# Nanobody variants against the transcription negative regulator ChrR

The target was the transcription negative regulator ChrR from Gammaproteobacteria.

Target sequence: MLEQEALLARHQWEPLAEGVFIATLYASGEEGPRAALLHYLPGARVANHLHRGFEHILILHGSQQDGAVTYGVGDLVIHRPGTGHDILSVEGCIALGIWEKPVQF

Starting nanobody sequence: QLQLVESGGGLVQAGGSMRLSCAASGFSNSWVLGWHRQAPGKQRELVAKIFRGSTSYDDSVKGRFTISRDNTKNTVYLQMNSLKVEDTAVYYCAARNPLIANLWRYWGQGTQVTVSS

Computed backbone of the complex, before any changes:
Amino acid sequence: MLEQEALLARHQWEPLAEGVFIATLYASGEEGPRAALLHYLPGARVANHLHRGFEHILILHGSQQDGAVTYGVGDLVIHRPGTGHDILSVEGCIALGIWEKPVQF
Amino acid sequence: QLQLVESGGGLVQAGGSMRLSCAASGFSNSWVLGWHRQAPGKQRELVAKIFRGSTSYDDSVKGRFTISRDNTKNTVYLQMNSLKVEDTAVYYCAARNPLIANLWRYWGQGTQVTVSS
């Protein structure tokens, strides 16, 4: 199990949105595959966005809400191209994201 | 801590050259950096962008403008050659995370470029 403190300390976090930080693991140009860690502070939200390719999200710590569904540690969520959602993390979370393409707001 | 500050604008004759600089304090090489411009009465438009070694240009400036980045100085440049009166605009440096396709969250104050005939 990855320790939250160690995971936060091992990466360079950059702001993505209010209360949401990203640590890019790789990105293949602007339009190719990318992977990153996401860190939501308690109460943070990512506004509604469109998935231009497949999005894979694995919850590493905490939880996040996608509509009426809450995803917790160990949940792997896959979103298809053409779908959209917003995300709220009441307690905060750290997630691994893997995307075929960048998302659209 | 995150800051974008443009410099290098001014008056230049058509056919001339000019280089704009953008000090990109706090933006690592994991950010997409770009130059946008806004002519009087027009909407702001993307001119050029750079992500690590990958560059992209608006068709109206291809072959004339070159975007580059010096990571040791944390500075982005726009070399503008063969300038036309139509290139007259306020030029803005901007940044976005590569996860986001088209939403530029950080902007500089802009620098005026005026191309006279």

All structures and binding effects described here were predicted by computation, and none was measured experimentally.

## CDR1 and CDR2 along the target surface

The first variant carried S30N (sequential numbering along each chain), replacing a CDR1 serine that hydrogen-bonded to target Glu14. Here the mutation raised predicted binding, and the variant became the current lead. Asn30 rested against target Thr24, which the longer amide may have reached more easily. Binder Arg52 gained a hydrogen bond to the target Ala27 backbone and binder Leu99 met target Leu16, while binder Leu103 left target Phe105.

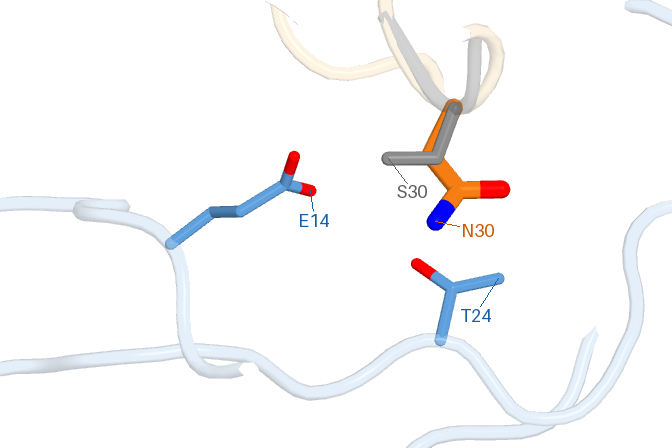
S30N near target Glu14 and Thr24, with the old side chain in gray, the new one in orange and target residues in blue. Each close-up shows one of several predicted models, with close polar atoms joined by dashes; some don't hold up in repeat predictions, and the text doesn't count them.

S28Y/K49H/F51K altered binder Ser28, which hydrogen-bonded to target Glu14; Lys49, which formed a salt bridge with target Glu30; and Phe51, which lay against target Ala27, Gly29 and Glu30. When these mutations were introduced into the current lead, predicted binding was greatly weakened. No reliable binding mode emerged. Losing both the charge pair and the aromatic packing was a plausible cause, although the effects could not be separated.

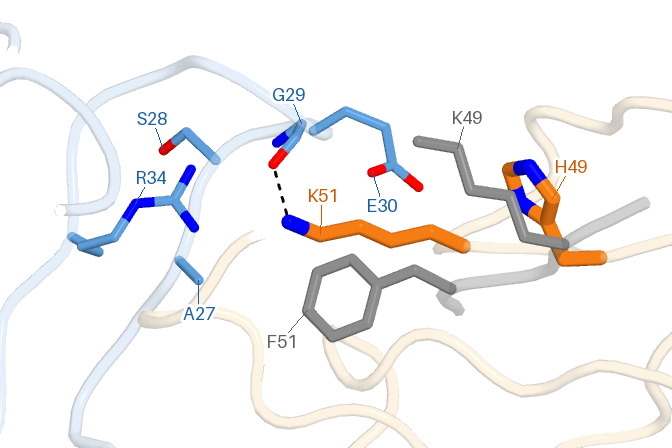
K49H/F51K beside target Ala27, Gly29, Glu30 and Arg34.

In S28L/W31N/Y106I, the original Ser28 and Trp31 both hydrogen-bonded to target Glu14, with Trp31 also packing against it, while Tyr106 only grazed target Pro15. When introduced into this binder, the set impaired modelled binding. Asn31 kept a hydrogen bond to Glu14 without the packing, Leu28 and Ile106 found no lasting partner, and binder Leu2 left Pro15. These losses apparently outweighed gains in CDR3, including a bond from binder Asn97 to target Thr24.

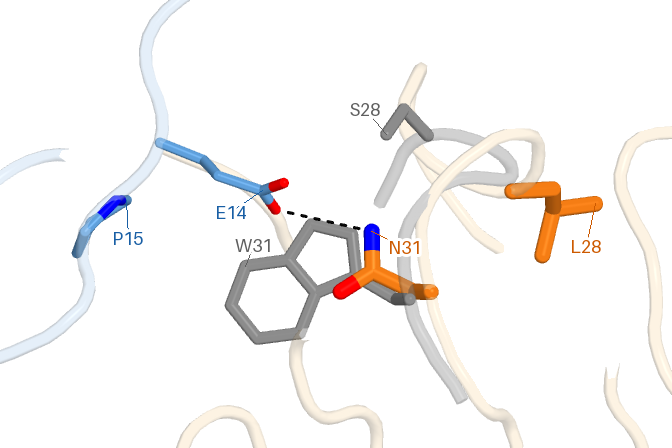
S28L/W31N beside target Glu14 and Pro15.

S28Y alone replaced the small hydroxyl side chain bonded to target Glu14. Here the mutation lowered predicted binding. Tyr28 lay against target Gln12 instead, suggesting that it was too long to reproduce the serine's bond. A new bond from binder Asn30 to Glu14 did not appear to compensate.

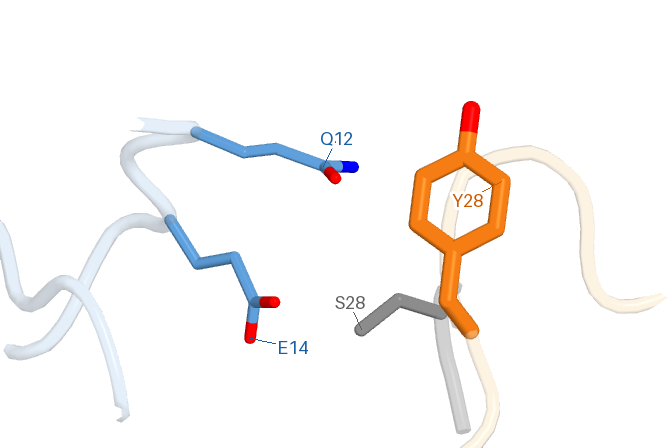
S28Y with target Gln12 and Glu14.

## The CDR3 tip and the target's C-terminus

N102G removed a side chain from CDR3, where Asn102 touched target Gln104 and hydrogen-bonded to the target Phe105 backbone. When it was introduced into the current lead, computed binding improved, and the mutation was carried forward. Gly102 made no persistent contact; binder Pro98 gained packing with target Glu30, and binder Ala101 lost it with target Pro102. The contacts did not explain the gain, though glycine may have eased the turn of the loop.

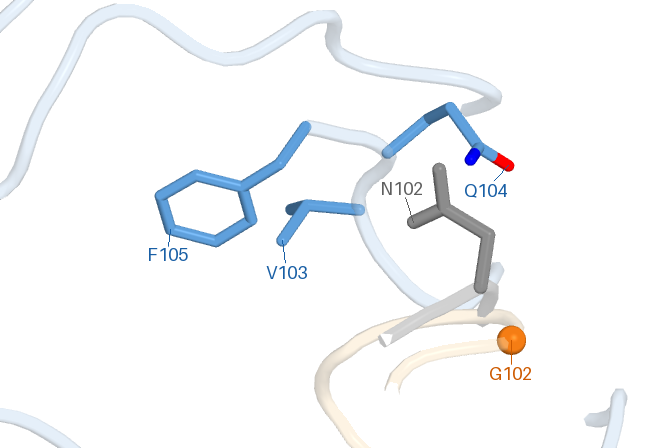
N102G beside target Val103, Gln104 and Phe105.

## Around target Thr24, Ala27 and Glu30

N30G removed the CDR1 amide that rested against target Thr24. When introduced into this binder, it severely impaired predicted binding. The nanobody could not be placed with confidence. Serine and asparagine had each contacted the target from this position, so glycine probably sacrificed a useful side chain and may also have loosened CDR1.

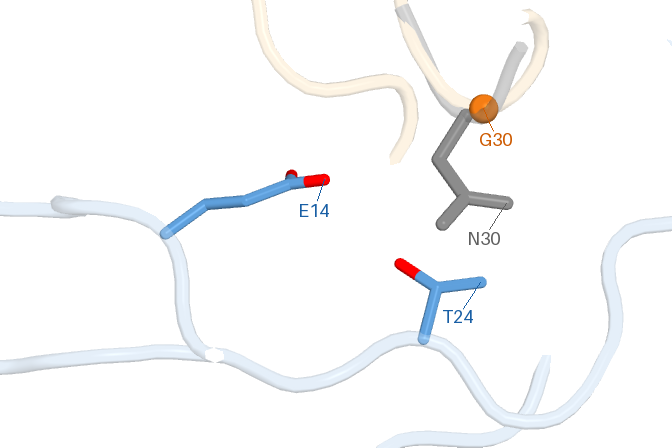
N30G with target Glu14 and Thr24.

S28H/F51Y/P98E changed the serine bonded to target Glu14, the phenylalanine covering target Ala27, Gly29 and Glu30, and a proline that touched Glu30 and bonded through its backbone to target Arg34. Here the combination sharply lowered computed binding. No dependable complex was obtained, and with all three CDRs altered, the loss could not be assigned to one mutation.

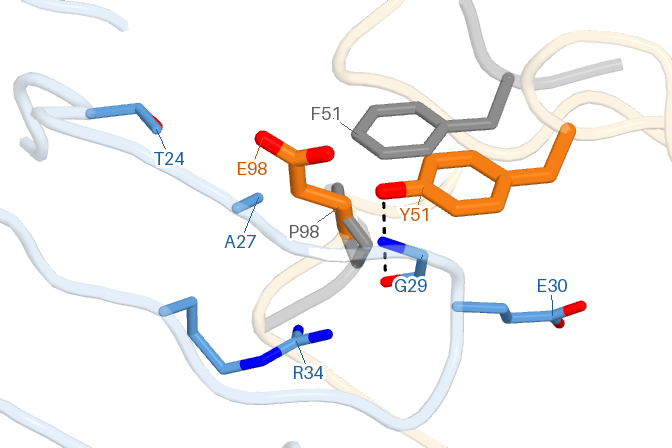
F51Y/P98E among target Thr24, Ala27, Gly29, Glu30 and Arg34.

R52E reversed the charge of binder Arg52, which hydrogen-bonded to the target Ala27 backbone. When it was introduced into the current lead, predicted binding was weakened. Glu52 merely brushed Ala27, and binder Pro98 lost contact with target Glu30. The likely reason was that glutamate cannot donate a hydrogen bond to a backbone carbonyl.

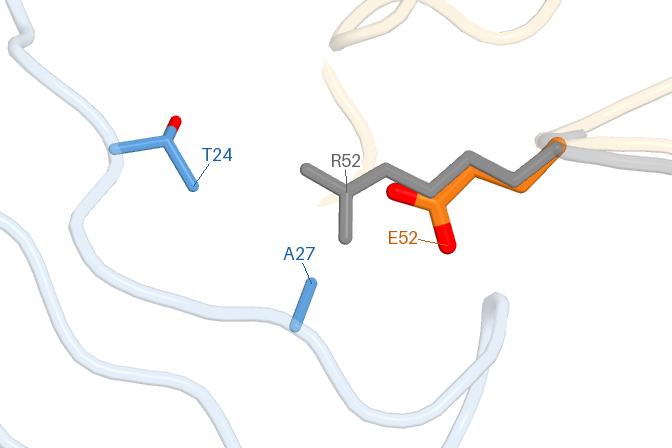
R52E near target Thr24 and Ala27.

F51T exchanged the CDR2 ring lying over target Ala27, Gly29 and Glu30 for a small, branched side chain. In this binder, the mutation was predicted to impair binding greatly. The model gave no trustworthy arrangement of the two chains. A glycine such as Gly29 leaves backbone exposed for a flat ring to cover, and threonine was probably too short to do so.

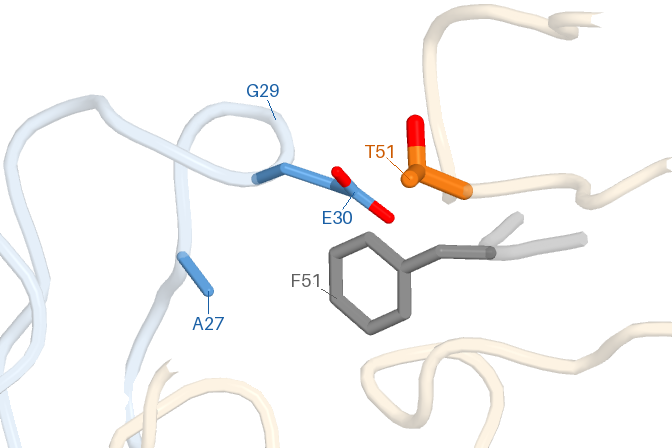
F51T facing target Ala27, Gly29 and Glu30.

## The Glu14–Leu16 strand and the Glu30 loop of the target

R105P replaced a CDR3 arginine that hydrogen-bonded to the target Leu16 backbone and touched target Ala17. Here the mutation lowered modelled binding. Pro105 had no stable contact, and binder Arg96 and Pro98 both lost packing with target Glu30. In this background, those losses seemed to outweigh what was gained at target Phe105: a backbone bond from binder Ala101 and packing by binder Leu103.

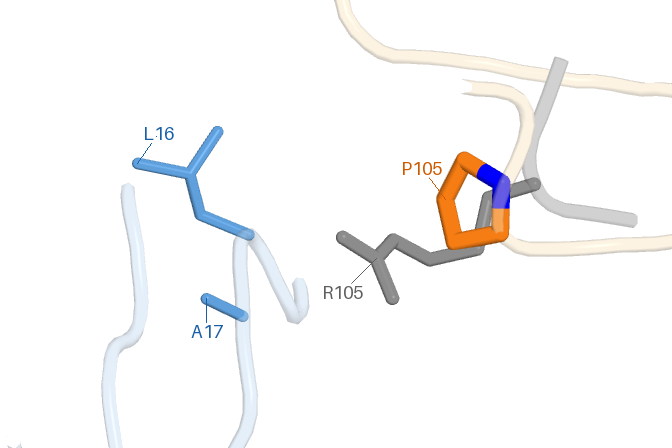
R105P beside target Leu16 and Ala17.

V32K put a positive charge in place of the CDR1 valine packed against target Glu30. When it was introduced into the current lead, predicted binding was severely weakened. No well-defined complex resulted, despite the apparent opportunity for a salt bridge. Binder Lys49 and Arg96 already paired with Glu30 in the starting design, so another long cation may have crowded the site.

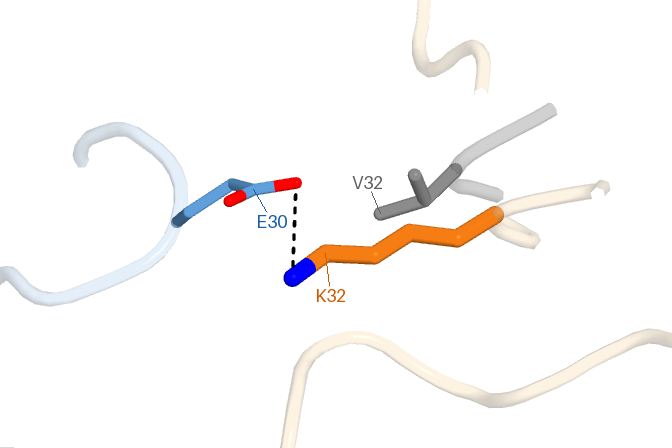
V32K next to target Glu30.

N97W enlarged the CDR3 residue that sat against target Leu16 and Ile22. When introduced into this binder, it strongly impaired computed binding. The binding geometry was left uncertain. Although both target side chains were hydrophobic, the space beside them was probably too small for an indole.

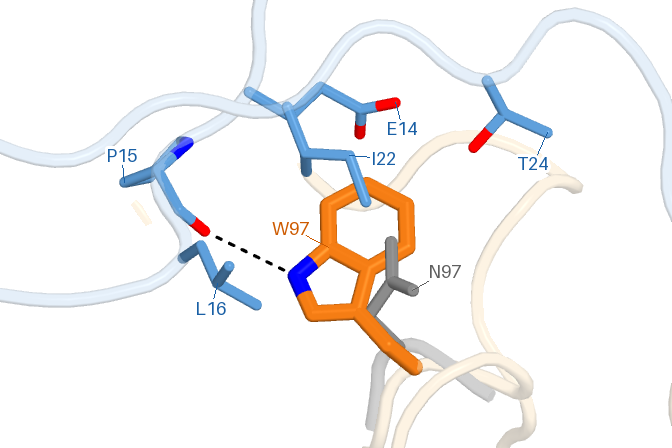
N97W with target Glu14, Leu16, Ile22 and Thr24.

N97P replaced the same asparagine, next to target Leu16 and Ile22, with a compact residue that constrains the backbone. Here the mutation lowered predicted binding. Pro97 kept Leu16 but lost Ile22, while binder Pro98 and Leu99 lost packing with target Glu30 and Arg34, respectively. New CDR3 contacts with target Pro102, Val103 and Gln104 suggested that the loop had shifted to a less favorable position.

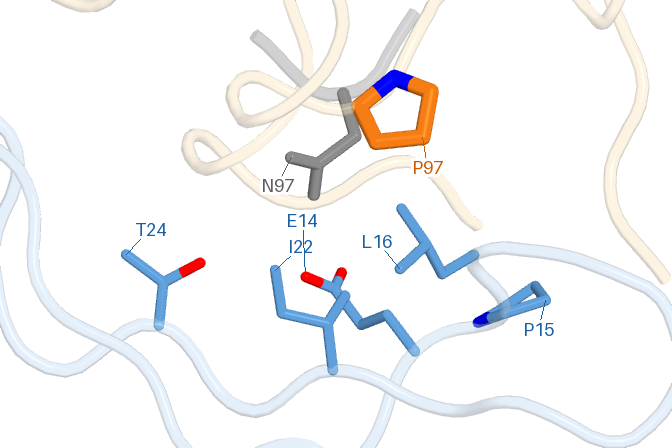
N97P with target Glu14, Leu16, Ile22 and Thr24.

F51H substituted a smaller, more polar ring for the phenylalanine on target Ala27, Gly29 and Glu30. When it was introduced into the current lead, modelled binding was greatly weakened. No credible docked structure was found. Together with F51T, this suggested that the site needed the size and hydrophobicity of a phenyl ring, and that aromaticity alone was insufficient.

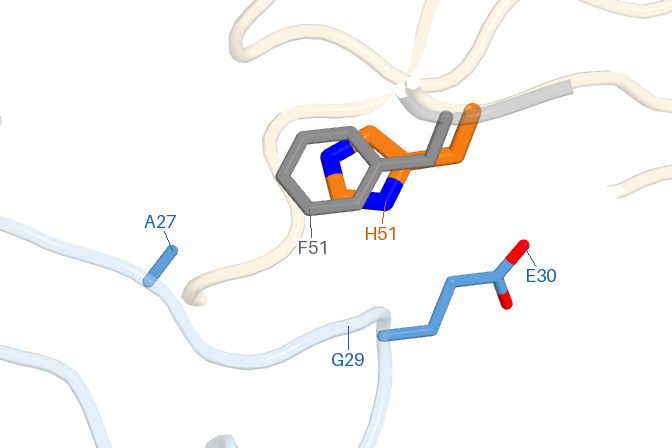
F51H facing target Ala27, Gly29 and Glu30.

W31E replaced the CDR1 tryptophan that both packed against and hydrogen-bonded to target Glu14. In this binder, the mutation was predicted to impair binding severely. The complex could not be modelled reliably. Glutamate offered neither the indole's broad surface nor its hydrogen-bond donor, and it probably repelled Glu14.

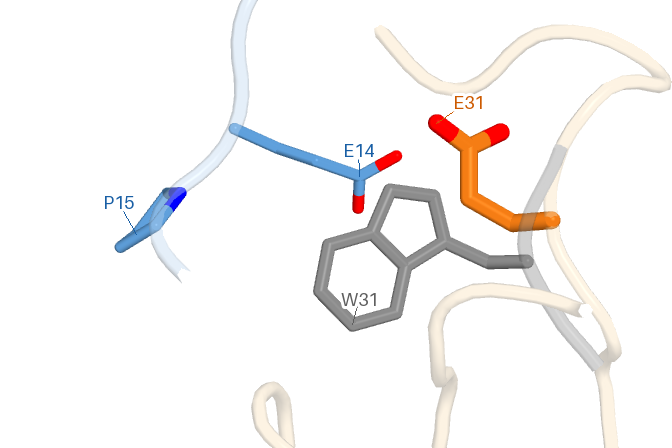
W31E beside target Glu14 and Pro15.

## CDR3 across target Ile22, Arg34 and Val103

P98E alone altered the proline that touched target Glu30 and accepted a backbone hydrogen bond from target Arg34. Here the mutation kept predicted binding about steady, and it was not carried forward. Glu98 formed a salt bridge with Arg34 and leaned on target Ala27, while the CDR3 tip gained contacts with target Gln104 and Phe105. These gains may have been cancelled by loss of the proline's contacts and of packing between binder Arg96 and Glu30.

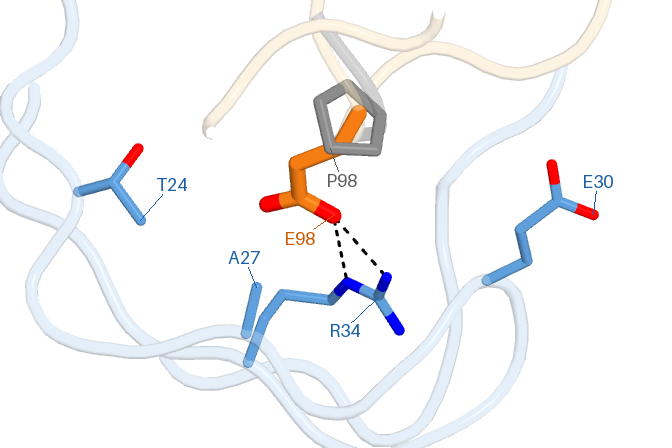
P98E among target Thr24, Ala27, Glu30 and Arg34.

A101M lengthened a CDR3 residue whose backbone hydrogen-bonded to that of target Val103. When it was introduced into the current lead, computed binding was weakened. Met101 retained the bond and added packing against target Arg52 and Gln104, so the contacts did not account for the decline. Confining a long, flexible side chain may have cost more than it returned.

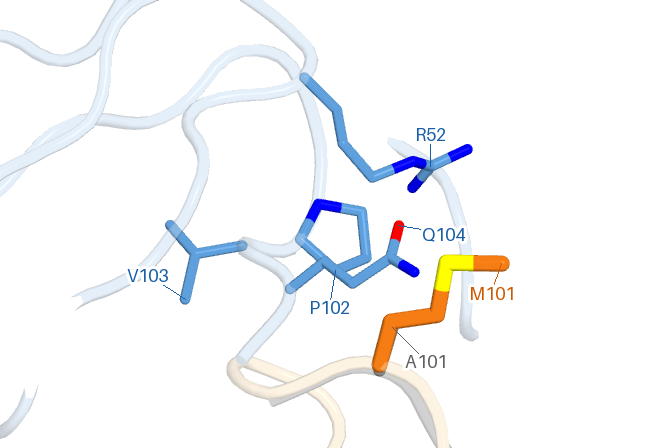
A101M with target Arg52, Pro102, Val103 and Gln104.

N97H placed an imidazole where asparagine lay against target Leu16 and Ile22. When introduced into this binder, it improved predicted binding, and the variant became the current lead. His97 kept both partners, while binder Pro98 lost its packing with target Glu30. No new contact explained the gain, but histidine may have filled the space better than asparagine, without tryptophan's bulk or proline's backbone constraint.

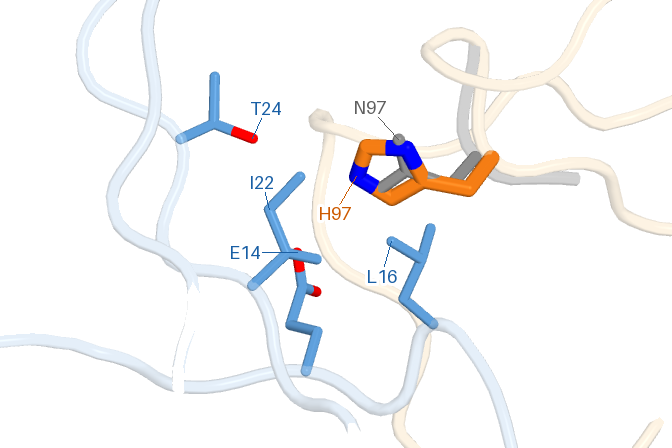
N97H with target Glu14, Leu16, Ile22 and Thr24.

P98V/L99Q/R105P changed three CDR3 residues. The Pro98 backbone bonded to target Arg34; Leu99 nestled among target Leu16, Ile22, Arg34 and Trp99 and paired its backbone with target Val103; and Arg105 bonded to the Leu16 backbone. Here the combination raised predicted binding and was retained.

Val98 and Gln99 preserved their backbone bonds, and Val98 added packing with target Glu30. Gln99 no longer touched Leu16 but kept the other neighbors and added a hydrogen bond to Arg34, while Pro105 had no lasting contact. Binder His97 gained bonds to target Glu14 and Thr24, and binder Ala101 paired with the target Phe105 backbone, although binder Arg96 and Ile100 lost packing with Glu30 and Leu16, respectively. The richer hydrogen bonding may have driven the gain. No single mutation could be credited, and R105P alone had been unfavorable in an earlier lead.

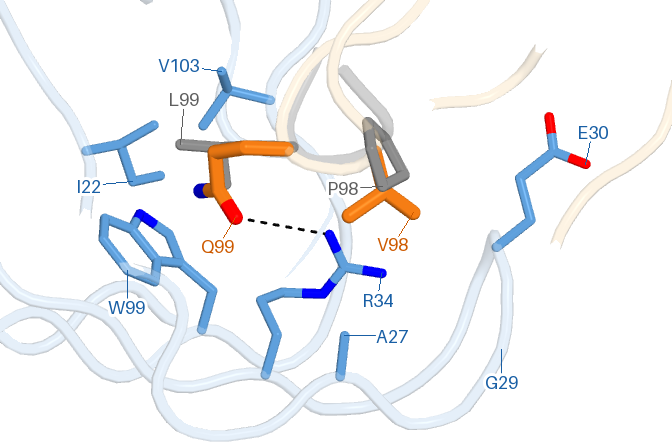
P98V/L99Q among target Ile22, Glu30, Arg34, Trp99 and Val103.

## The whole interface

The best design carried S30N/N97H/P98V/L99Q/N102G/R105P. Its predicted binding was far better than that of the starting nanobody, and its interface was modelled with confidence.

Final nanobody sequence: QLQLVESGGGLVQAGGSMRLSCAASGFSNNWVLGWHRQAPGKQRELVAKIFRGSTSYDDSVKGRFTISRDNTKNTVYLQMNSLKVEDTAVYYCAARHVQIAGLWPYWGQGTQVTVSS

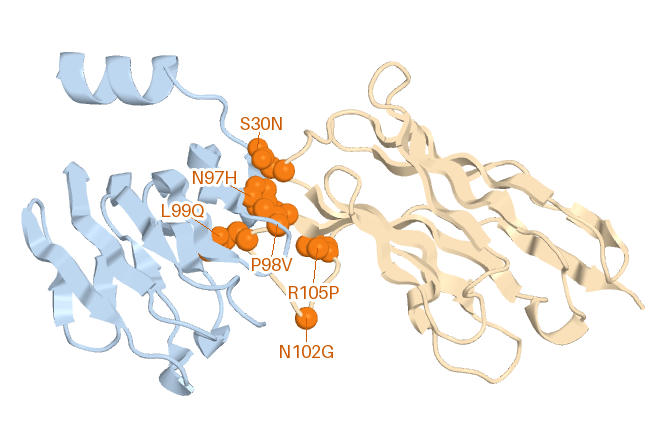
The final complex, with the target in pale blue, the binder in pale orange and side chains that differ from the start as orange spheres.

The predictions favored a binder that engaged two acidic target residues, Glu14 and Glu30. At Glu14, they favored hydrogen-bond donors: a small Ser28, an Asn30 that also reached target Thr24, and a broad Trp31. Around Glu30, they favored the positive charges of binder Lys49 and Arg96, a compact Val32 and the hydrophobic ring of Phe51, with binder Arg52 bonding to the nearby target Ala27 backbone.

In CDR3, the preferred residue at position 97 was histidine, a medium-sized polar ring against target Leu16 and Ile22. Val98 and Gln99, favored as a set with Pro105, engaged target Arg34. Small residues suited binder positions 101 and 102, at the tip where the loop paired its backbone with target Val103 and Phe105.

Among single mutations, the predictions argued most strongly against glycine at binder position 30, an acid at 31, lysine at 32, a smaller polar residue at 51 and tryptophan at 97. They also disfavored tyrosine at 28, charge reversal at 52, proline at 97, methionine at 101 and proline at 105 on its own.